Shaping a minibinder against the flagellar rod protein FlgB

The starting design is a 63-residue minibinder with three helices, which lies across the helices of FlgB, a flagellar basal body rod protein from Gammaproteobacteria. All structures here are computed, and each change in binding is a model's judgment of the interface rather than a measurement.

The target sequence: MIEDIGGITSKLVSLALDVASQRQQVIANNIANAQTANFAPQRVRFETLLDDVLTHSVQPNDEEPMAERLGRIRERLQAGELIEASGDNEVKLDLEMARLAENVLRYRALLEGMSKRGSVIKLAITEGK

The starting binder: MRRLRRLADRLRERAERGNPLAAVGWQLVGGAADDLDDLEPPDPEDVRRAERIAERFLAEVEA

Predicted complex (target, then binder):
């Protein structure tokens, strides 16, 4: 509980910002290729790794902080390792446009939430430099 | 998929009221729910993973 605010919340915020950025880029690329005949739409897939970090018992003698595990997820995301074919065989432009708009709304909610309660989060991020 | 969407909506409601942890959860889970909702059908294991993630965020947000 208290540890979650001091370190894990900051890392989760950073991950959420990275995911929002990567989703924006992937969705924009899908939209740009809506007329490309052989283009398969893509998505960001992080559920397996995040589920493992949040629910799994760590190995018995693995005392690595959760923040470092989240950092590795961010590194894989930034390296493009979590971007893969969505499973669709065509770009559905109206759906992609809706997804882009939803991603903006979620991003704004993240920033607004940080601003409203962000004195603790901002201090932690600033002091963590 | 209906359960995952309900969980994501609960995170959205808290995020819209300014809860930063819920905003994080909504970004992560809401995006996954959108992607999975587009498939016919989605992989049930991916749906369950997203639901577990949502439940963990809600447990912290609603505690």
């Amino acid at each position: 509980m208290i540890e979650d605010i001091g370190g894990i919340t900051s890392k989760l915020v950073s991950l959420a910002l990275d995911v929002a950025s990567q989703r924006q880029q992937v969705i924009a690329n899908n939209i740009a290729n809506a007329q490309t005949a052989n283009f398969a739409p893509q998505r960001v897939r992080f559920e397996t790794l995040l589920d493992d970090v949040l629910t799994h018992s760590v190995q018995p003698n693995d005392e690595e902080p959760m923040a470092e595990r989240l950092g590795r997820i961010r590194e894989r995301l930034q390296a493009g390792e979590l971007i893969e074919a969505s499973g669709d065989n065509e770009v559905k432009l109206d759906l992609e446009m809706a997804r882009l708009a939803e991603n903006v709304l979620r991003y704004r909610a993240l920033l607004e939430g940080m601003s409203k309660r962000g004195s603790v989060i901002k201090l932690a991020i600033t002091e963590g430099k | 998929m209906r359960r995952l969407r309900r969980l994501a909506d609960r995170l959205r409601e808290r995020a819209e009221r300014g809860n930063p942890l819920a905003a994080v959860g909504w970004q992560l889970v809401g995006g996954a729910a959108d992607d999975l909702d587009d498939l016919e059908p989605p992989d049930p294991e991916d749906v369950r993973r997203a639901e577990r993630i949502a439940e963990r965020f809600l447990a912290e947000v609603e505690a």

The binder's second helix makes most of the contacts. Its stretch from P20 to L28 rests on a largely nonpolar surface that includes the target's L12, V13, A16, V19, A109 and L110. Farther along, the binder's D34, D35 and D38 meet target arginines, while its third helix runs beside the target's E47 to L54. Each round makes replacements in the binder and is compared with the baseline, the best design so far.

We begin with A to V at position 15 and L to M at position 28. The alanine grazes the target's A109, and the leucine rests on its V19 and F46. Predicted affinity is about the same, so the baseline stays. The valine remains peripheral, and the methionine lies against the target's L15, A16, F46 and L50, apparently trading one workable hydrophobic fit for another.

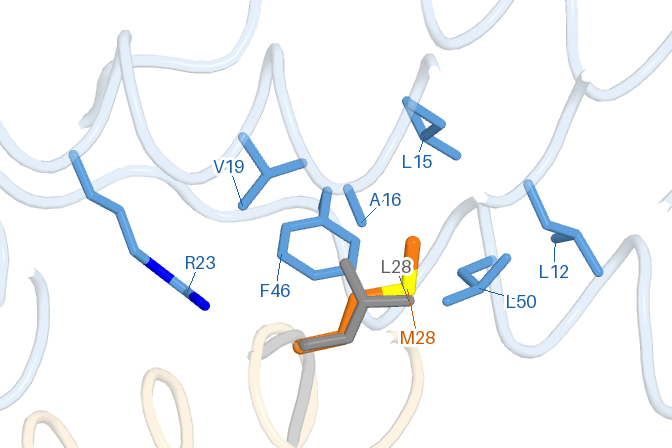
L to M at position 28 near the target's A16, F46 and L50, with the old side chain gray, the new one orange and target residues blue. Throughout, dashed lines are the polar contacts of just the one model drawn; the text follows the consensus of the predictions, so the two can differ.

Next come D to K at position 46 and R to E at position 56. The aspartate forms a salt bridge with the target's R45, and the arginine leans on its L54. The variant is a comparable predicted binder and is not kept. The pose shifts, with the lysine against the target's E47 and the glutamate skimming L54 and S57. Neither original charge seems essential.

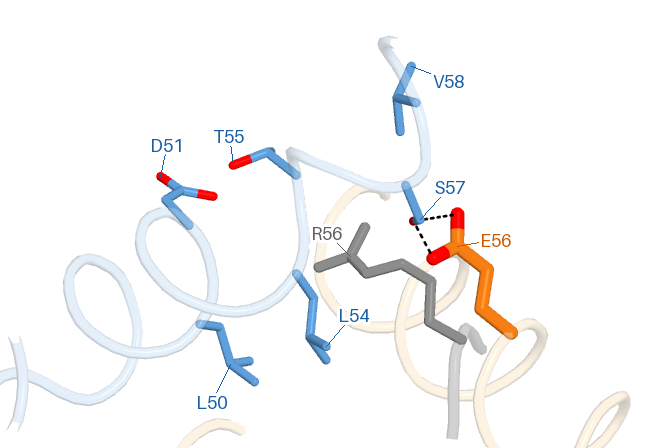
R to E at position 56 near the target's L54 and S57.

Now take A to L at position 23, which sits on the target's L110, and D to R at position 35, which pairs with the target's R43. Predicted affinity falls sharply, and the model cannot place the binder reliably. Leucine may crowd a close fit, or arginine may repel the former salt bridge partner; the round cannot separate these.

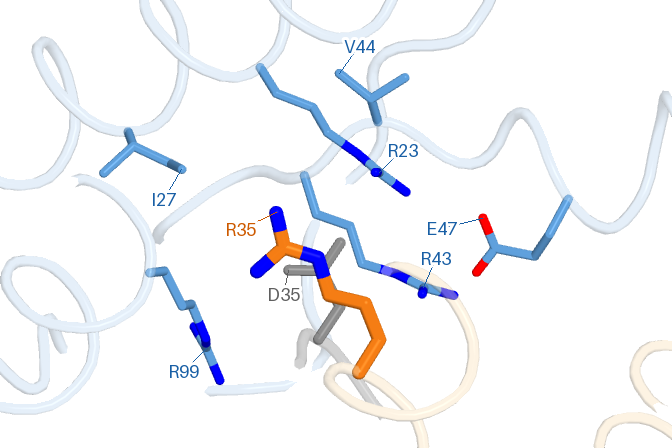
D to R at position 35 near the target's R23, R43 and R99.

The following round tries L to P at position 28, on the target's V19 and F46, and D to E at position 46, opposite its R45. This is a far poorer predicted binder, with no dependable arrangement on the target. Proline is the likelier cause, since it lacks the backbone hydrogen a helix needs, whereas glutamate preserves the charge.

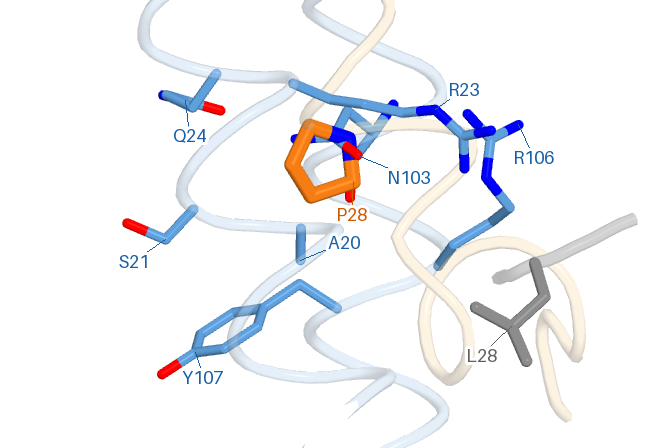
L to P at position 28, laid onto the baseline's pose, with the target's A20, R23 and R106.

Consider Q to D at position 27 and D to N at position 34. The glutamine touches the target's A16 and A20 and hydrogen bonds with R23, N103 and R106; the aspartate contacts the target's R99 and pairs with R106. Predicted affinity holds steady, and so does the baseline. The binder's D27 keeps only the target's A16, while N34 hydrogen bonds with the target's R99 and E102. Those bonds may offset the losses, or the glutamine's network may matter little.

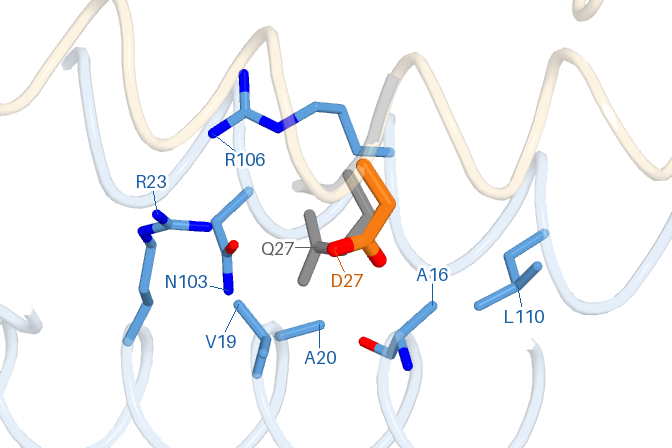
Q to D at position 27 near the target's A16, N103 and R106.

We turn to R to Q at position 17, which brushes the target's K116, and P to A at position 20, which lies on its R117. The pair is predicted to stabilize the complex and becomes the baseline. The glutamine still hardly meets the target, but the alanine nestles against both G113 and R117. A small side chain may allow a closer approach, though removing a positive charge near the target's lysine could also help.

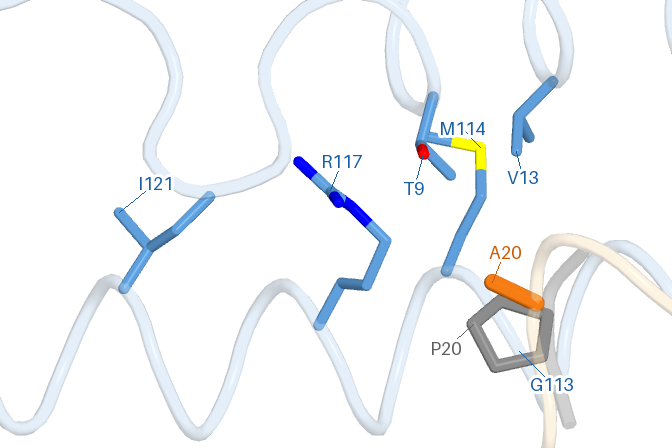
P to A at position 20 near the target's G113 and R117.

On this baseline we try D to R at position 46 and I to S at position 53. The aspartate now sits near the target's similarly charged E47, and the isoleucine contacts its L50 and D51. Predicted affinity rises substantially, and both replacements are carried forward. The arginine forms a salt bridge with the target's E47, despite having R43 nearby, and the serine keeps the L50 contact. The binder's Q17 also gains a backbone hydrogen bond with the target's K116. Better charge pairing and reduced bulk are both plausible explanations.

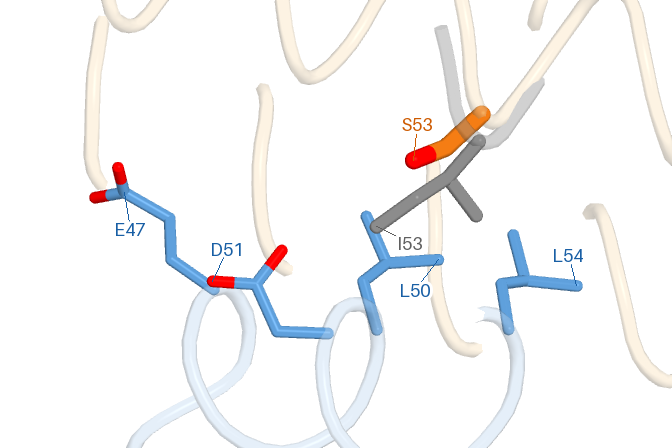
I to S at position 53 near the target's L50 and D51.

Next are A to S at position 20, on the target's G113, and R to L at position 49, which has a salt bridge with its D51. Predicted affinity falls, and we keep the baseline. The serine hydrogen bonds to the backbone of the target's G113, and the leucine settles on E47. The new bond may not repay the lost ion pair or the cost of taking a hydroxyl out of water.

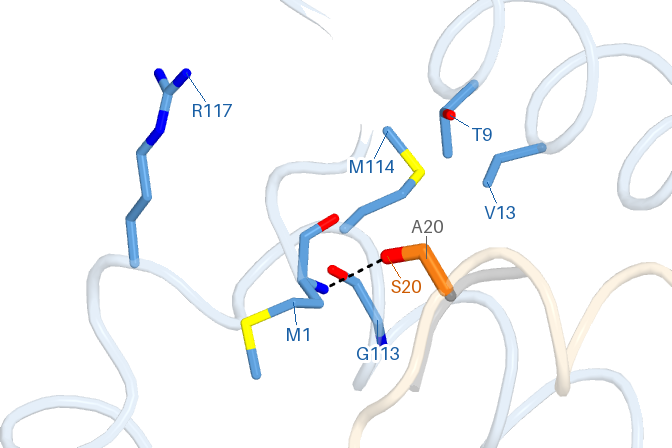
A to S at position 20 near the target's G113 and R117.

Then come Q to Y at position 27 and D to W at position 38. The glutamine now contacts the target's V19, A20 and R106, and the aspartate pairs with its R99. The replacements are predicted to destabilize the complex greatly. Yet the tyrosine adds the target's F46 and L110 plus hydrogen bonds, and the tryptophan covers L95, A98 and R99. The salt bridge is gone, and the binder's A20 and A23 lose the target's G113 and A109, suggesting that the rings lever the helix away.

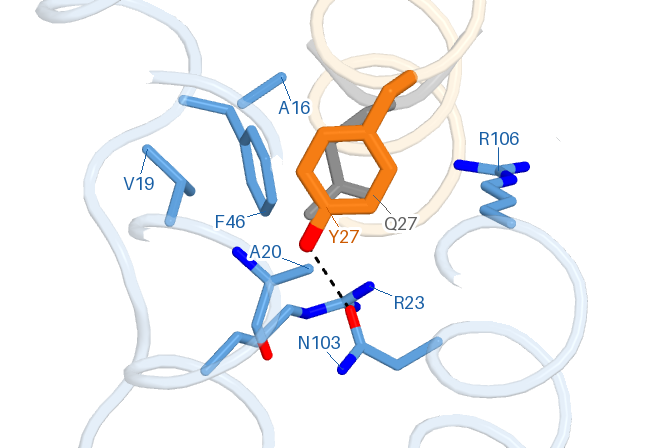
Q to Y at position 27 near the target's A20, F46 and N103.

Another round pairs G to V at position 30 with D to H at position 34. The glycine lies just within reach of the target's R106, while the aspartate forms salt bridges with its R23 and R106 and contacts R99. The result is a much poorer predicted binder. Valine presses on the target's R106, and histidine hydrogen bonds to E102 without engaging the arginines. Lost charge pairing may hurt, but asparagine was tolerated at 34, so crowding at 30 is also a suspect.

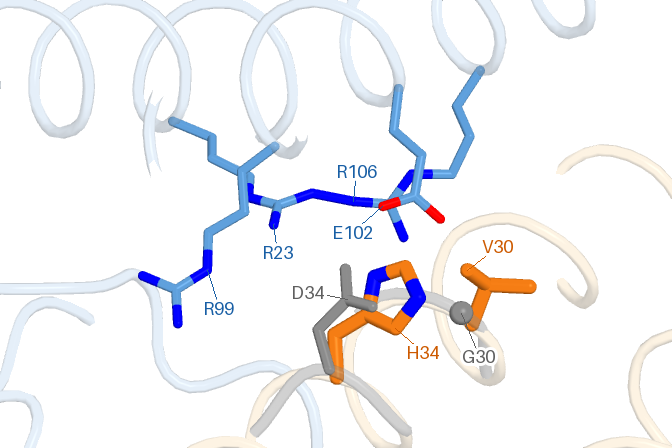
G to V at position 30 and D to H at position 34 near the target's R23, R99, E102 and R106.

Now we make Q to R at position 27, facing the target's V19, A20 and R106, and S to I at position 53, facing its L50. Predicted affinity falls steeply, and no trustworthy pose emerges. Isoleucine was compatible with a pose in earlier designs, which casts suspicion on the long, positive side chain near the target's R106, although both changes may contribute.

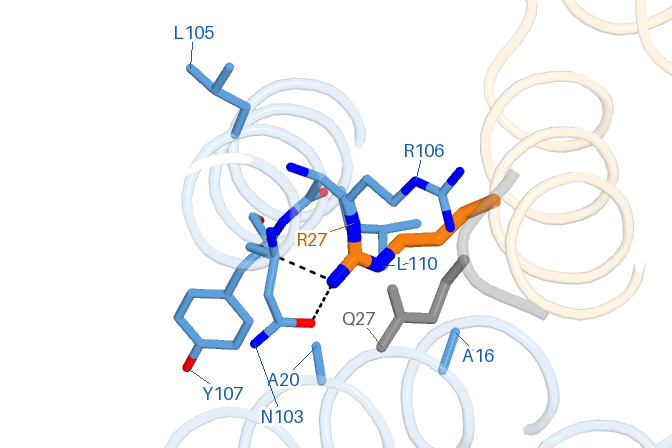
Q to R at position 27 near the target's N103, R106 and L110.

We move to Q to V at position 27, with the same target neighbors, and L to N at position 36, which rests against the target's E47. This variant is a poorer predicted binder and is set aside. Valine touches the target's A16, V19, R106 and L110, but asparagine scarcely reaches E47, and the binder's A32 loses the target's F46. The cost may lie in that loosened packing, or in two residues less inclined to form a helix.

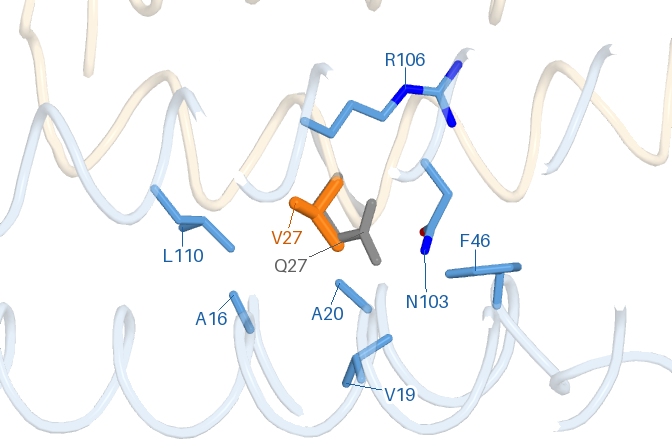
Q to V at position 27 near the target's A16, V19 and L110.

Next we try L to I at position 21 and R to K at position 56. The leucine only brushes the target's L12; the arginine lies on its L54 and hydrogen bonds to that residue's backbone. Predicted affinity is essentially unchanged, and neither is adopted. Isoleucine picks up the target's T9, while lysine largely lets go of L54. Both positions appear to be forgiving edges.

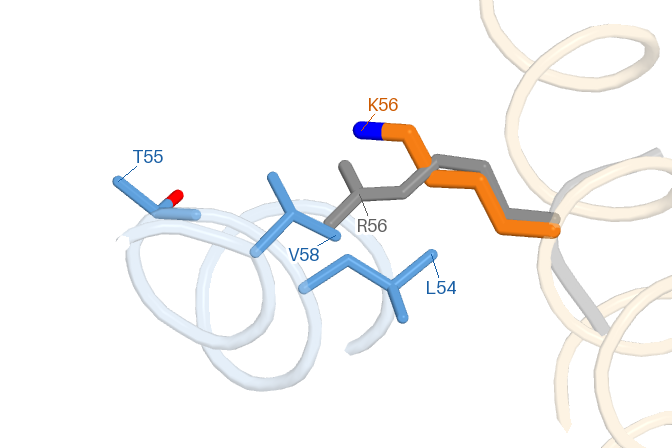
R to K at position 56 near the target's L54.

The next pair is A to V at position 8, which has no lasting target contact, and Q to T at position 27, beside the target's V19, A20 and R106. Predicted affinity rises, giving a new baseline. The valine makes no stable contact either, but threonine fits against the target's A16 and L110, and the binder's L28 regains the target's V19. A compact side chain probably suits this spot. Size cannot be the whole story, since aspartate and valine at 27 brought no gain alongside their own partner replacements.

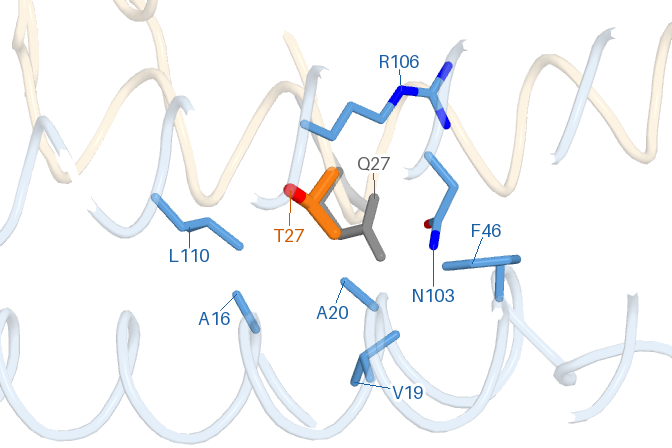
Q to T at position 27 near the target's A16 and L110.

Now come A to G at position 20, on the target's G113, and W to L at position 26, spread over its L105, R106 and A109. The pair is predicted to leave the complex about as stable, so the baseline stands. Glycine makes only glancing contact, and leucine retains just the target's R106. The contacts do not explain why so much lost packing costs so little.

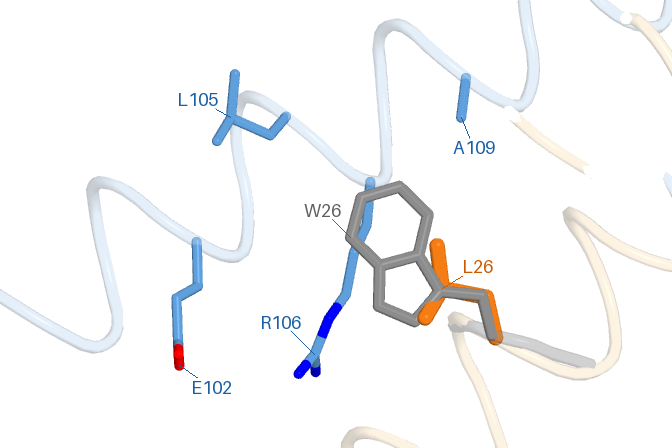
W to L at position 26 near the target's L105, R106 and A109.

We then test R to L at position 5, close to the target's positive R99 and R106, and R to D at position 56, bonded to the backbone of its L54. This is an equivalent predicted binder and is not retained. Leucine has no persistent partner, and aspartate just skims the target's L54. Relieving the repulsion seems to offer little, unless the loss at 56 masks it.

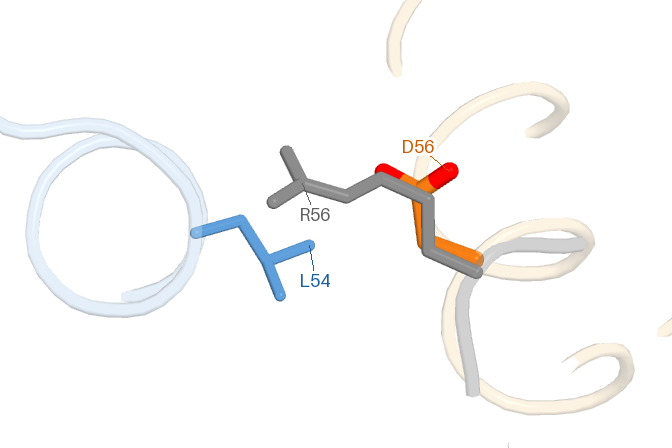
R to D at position 56 near the target's L54.

Another round combines L to I at position 21, at the fringe of the target's L12, with R to E at position 46, which pairs with its E47 near R43. Predicted affinity hardly moves, and the baseline remains. Isoleucine again reaches the target's T9, while glutamate finds no regular partner. The salt bridge therefore looks dispensable, hinting that serine at 53 mattered more in the earlier gain.

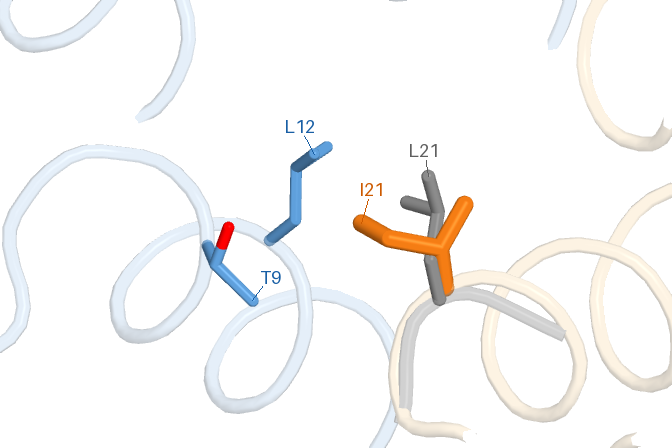
L to I at position 21 near the target's T9 and L12.

Take now R to D at position 5, near the target's R99 and R106, and E to R at position 45, which has no consistent target contact. These replacements are predicted to stabilize the complex, and both are kept. Neither new residue holds a contact, so direct interactions do not explain the gain. Leucine at 5 also removed the repulsion without benefit, so longer-range attraction to the target's arginines, or an effect of position 45, may be involved.

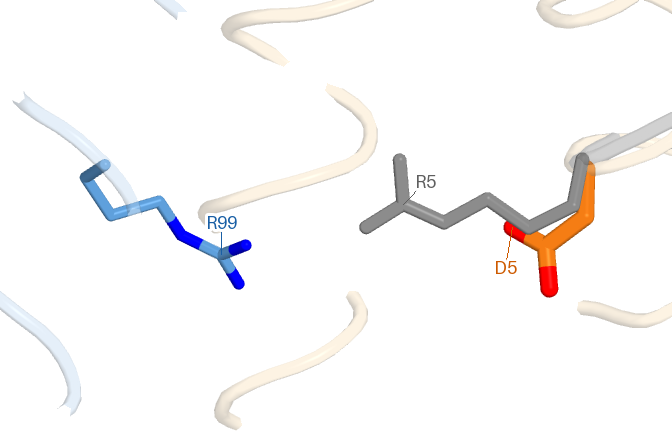
R to D at position 5 with the target's R99.

This design is the best overall, a far better predicted binder than the start, with a confidently modelled interface. It carries the new residues D5, V8, Q17, A20, T27, R45, R46 and S53.

Its sequence: MRRLDRLVDRLRERAEQGNALAAVGWTLVGGAADDLDDLEPPDPRRVRRAERSAERFLAEVEA

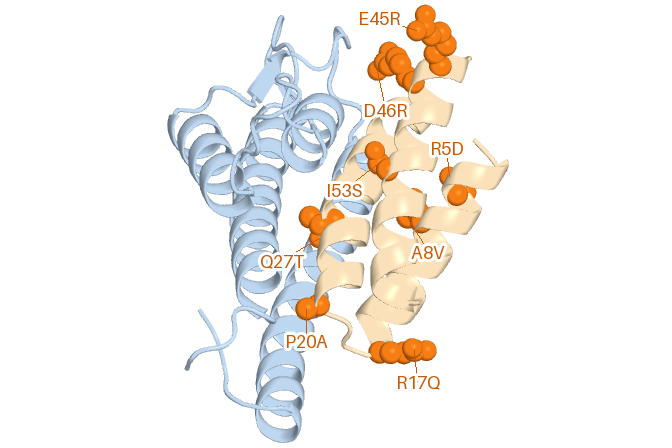
The whole final complex, with the target pale blue, the binder pale orange and side chains that differ from the start as orange spheres.

The predictions favor a binder whose second helix lies close against FlgB. That means small residues at 20 and 23, facing the target's G113, A109 and L110; hydrophobic ones at 24 and 28, over the target's L12, V13, A16, V19 and L50; and a compact threonine at 27. They favor keeping aspartates at 34, 35 and 38 toward the target's R23, R43, R99 and R106, although asparagine can serve at 34. Glycine at 30, leucine at 36, arginine at 49 and serine at 53 are worth preserving, while positions 21, 26, 46 and 56 accept alternatives.

The modelled losses argue against proline within the second helix, added bulk at 23, 27, 30 or 38, and positive charge facing the target's arginines. Because every replacement came with a partner, these are inferences about individual positions, but together they favor a close fit and complementary charge over simply adding contacts.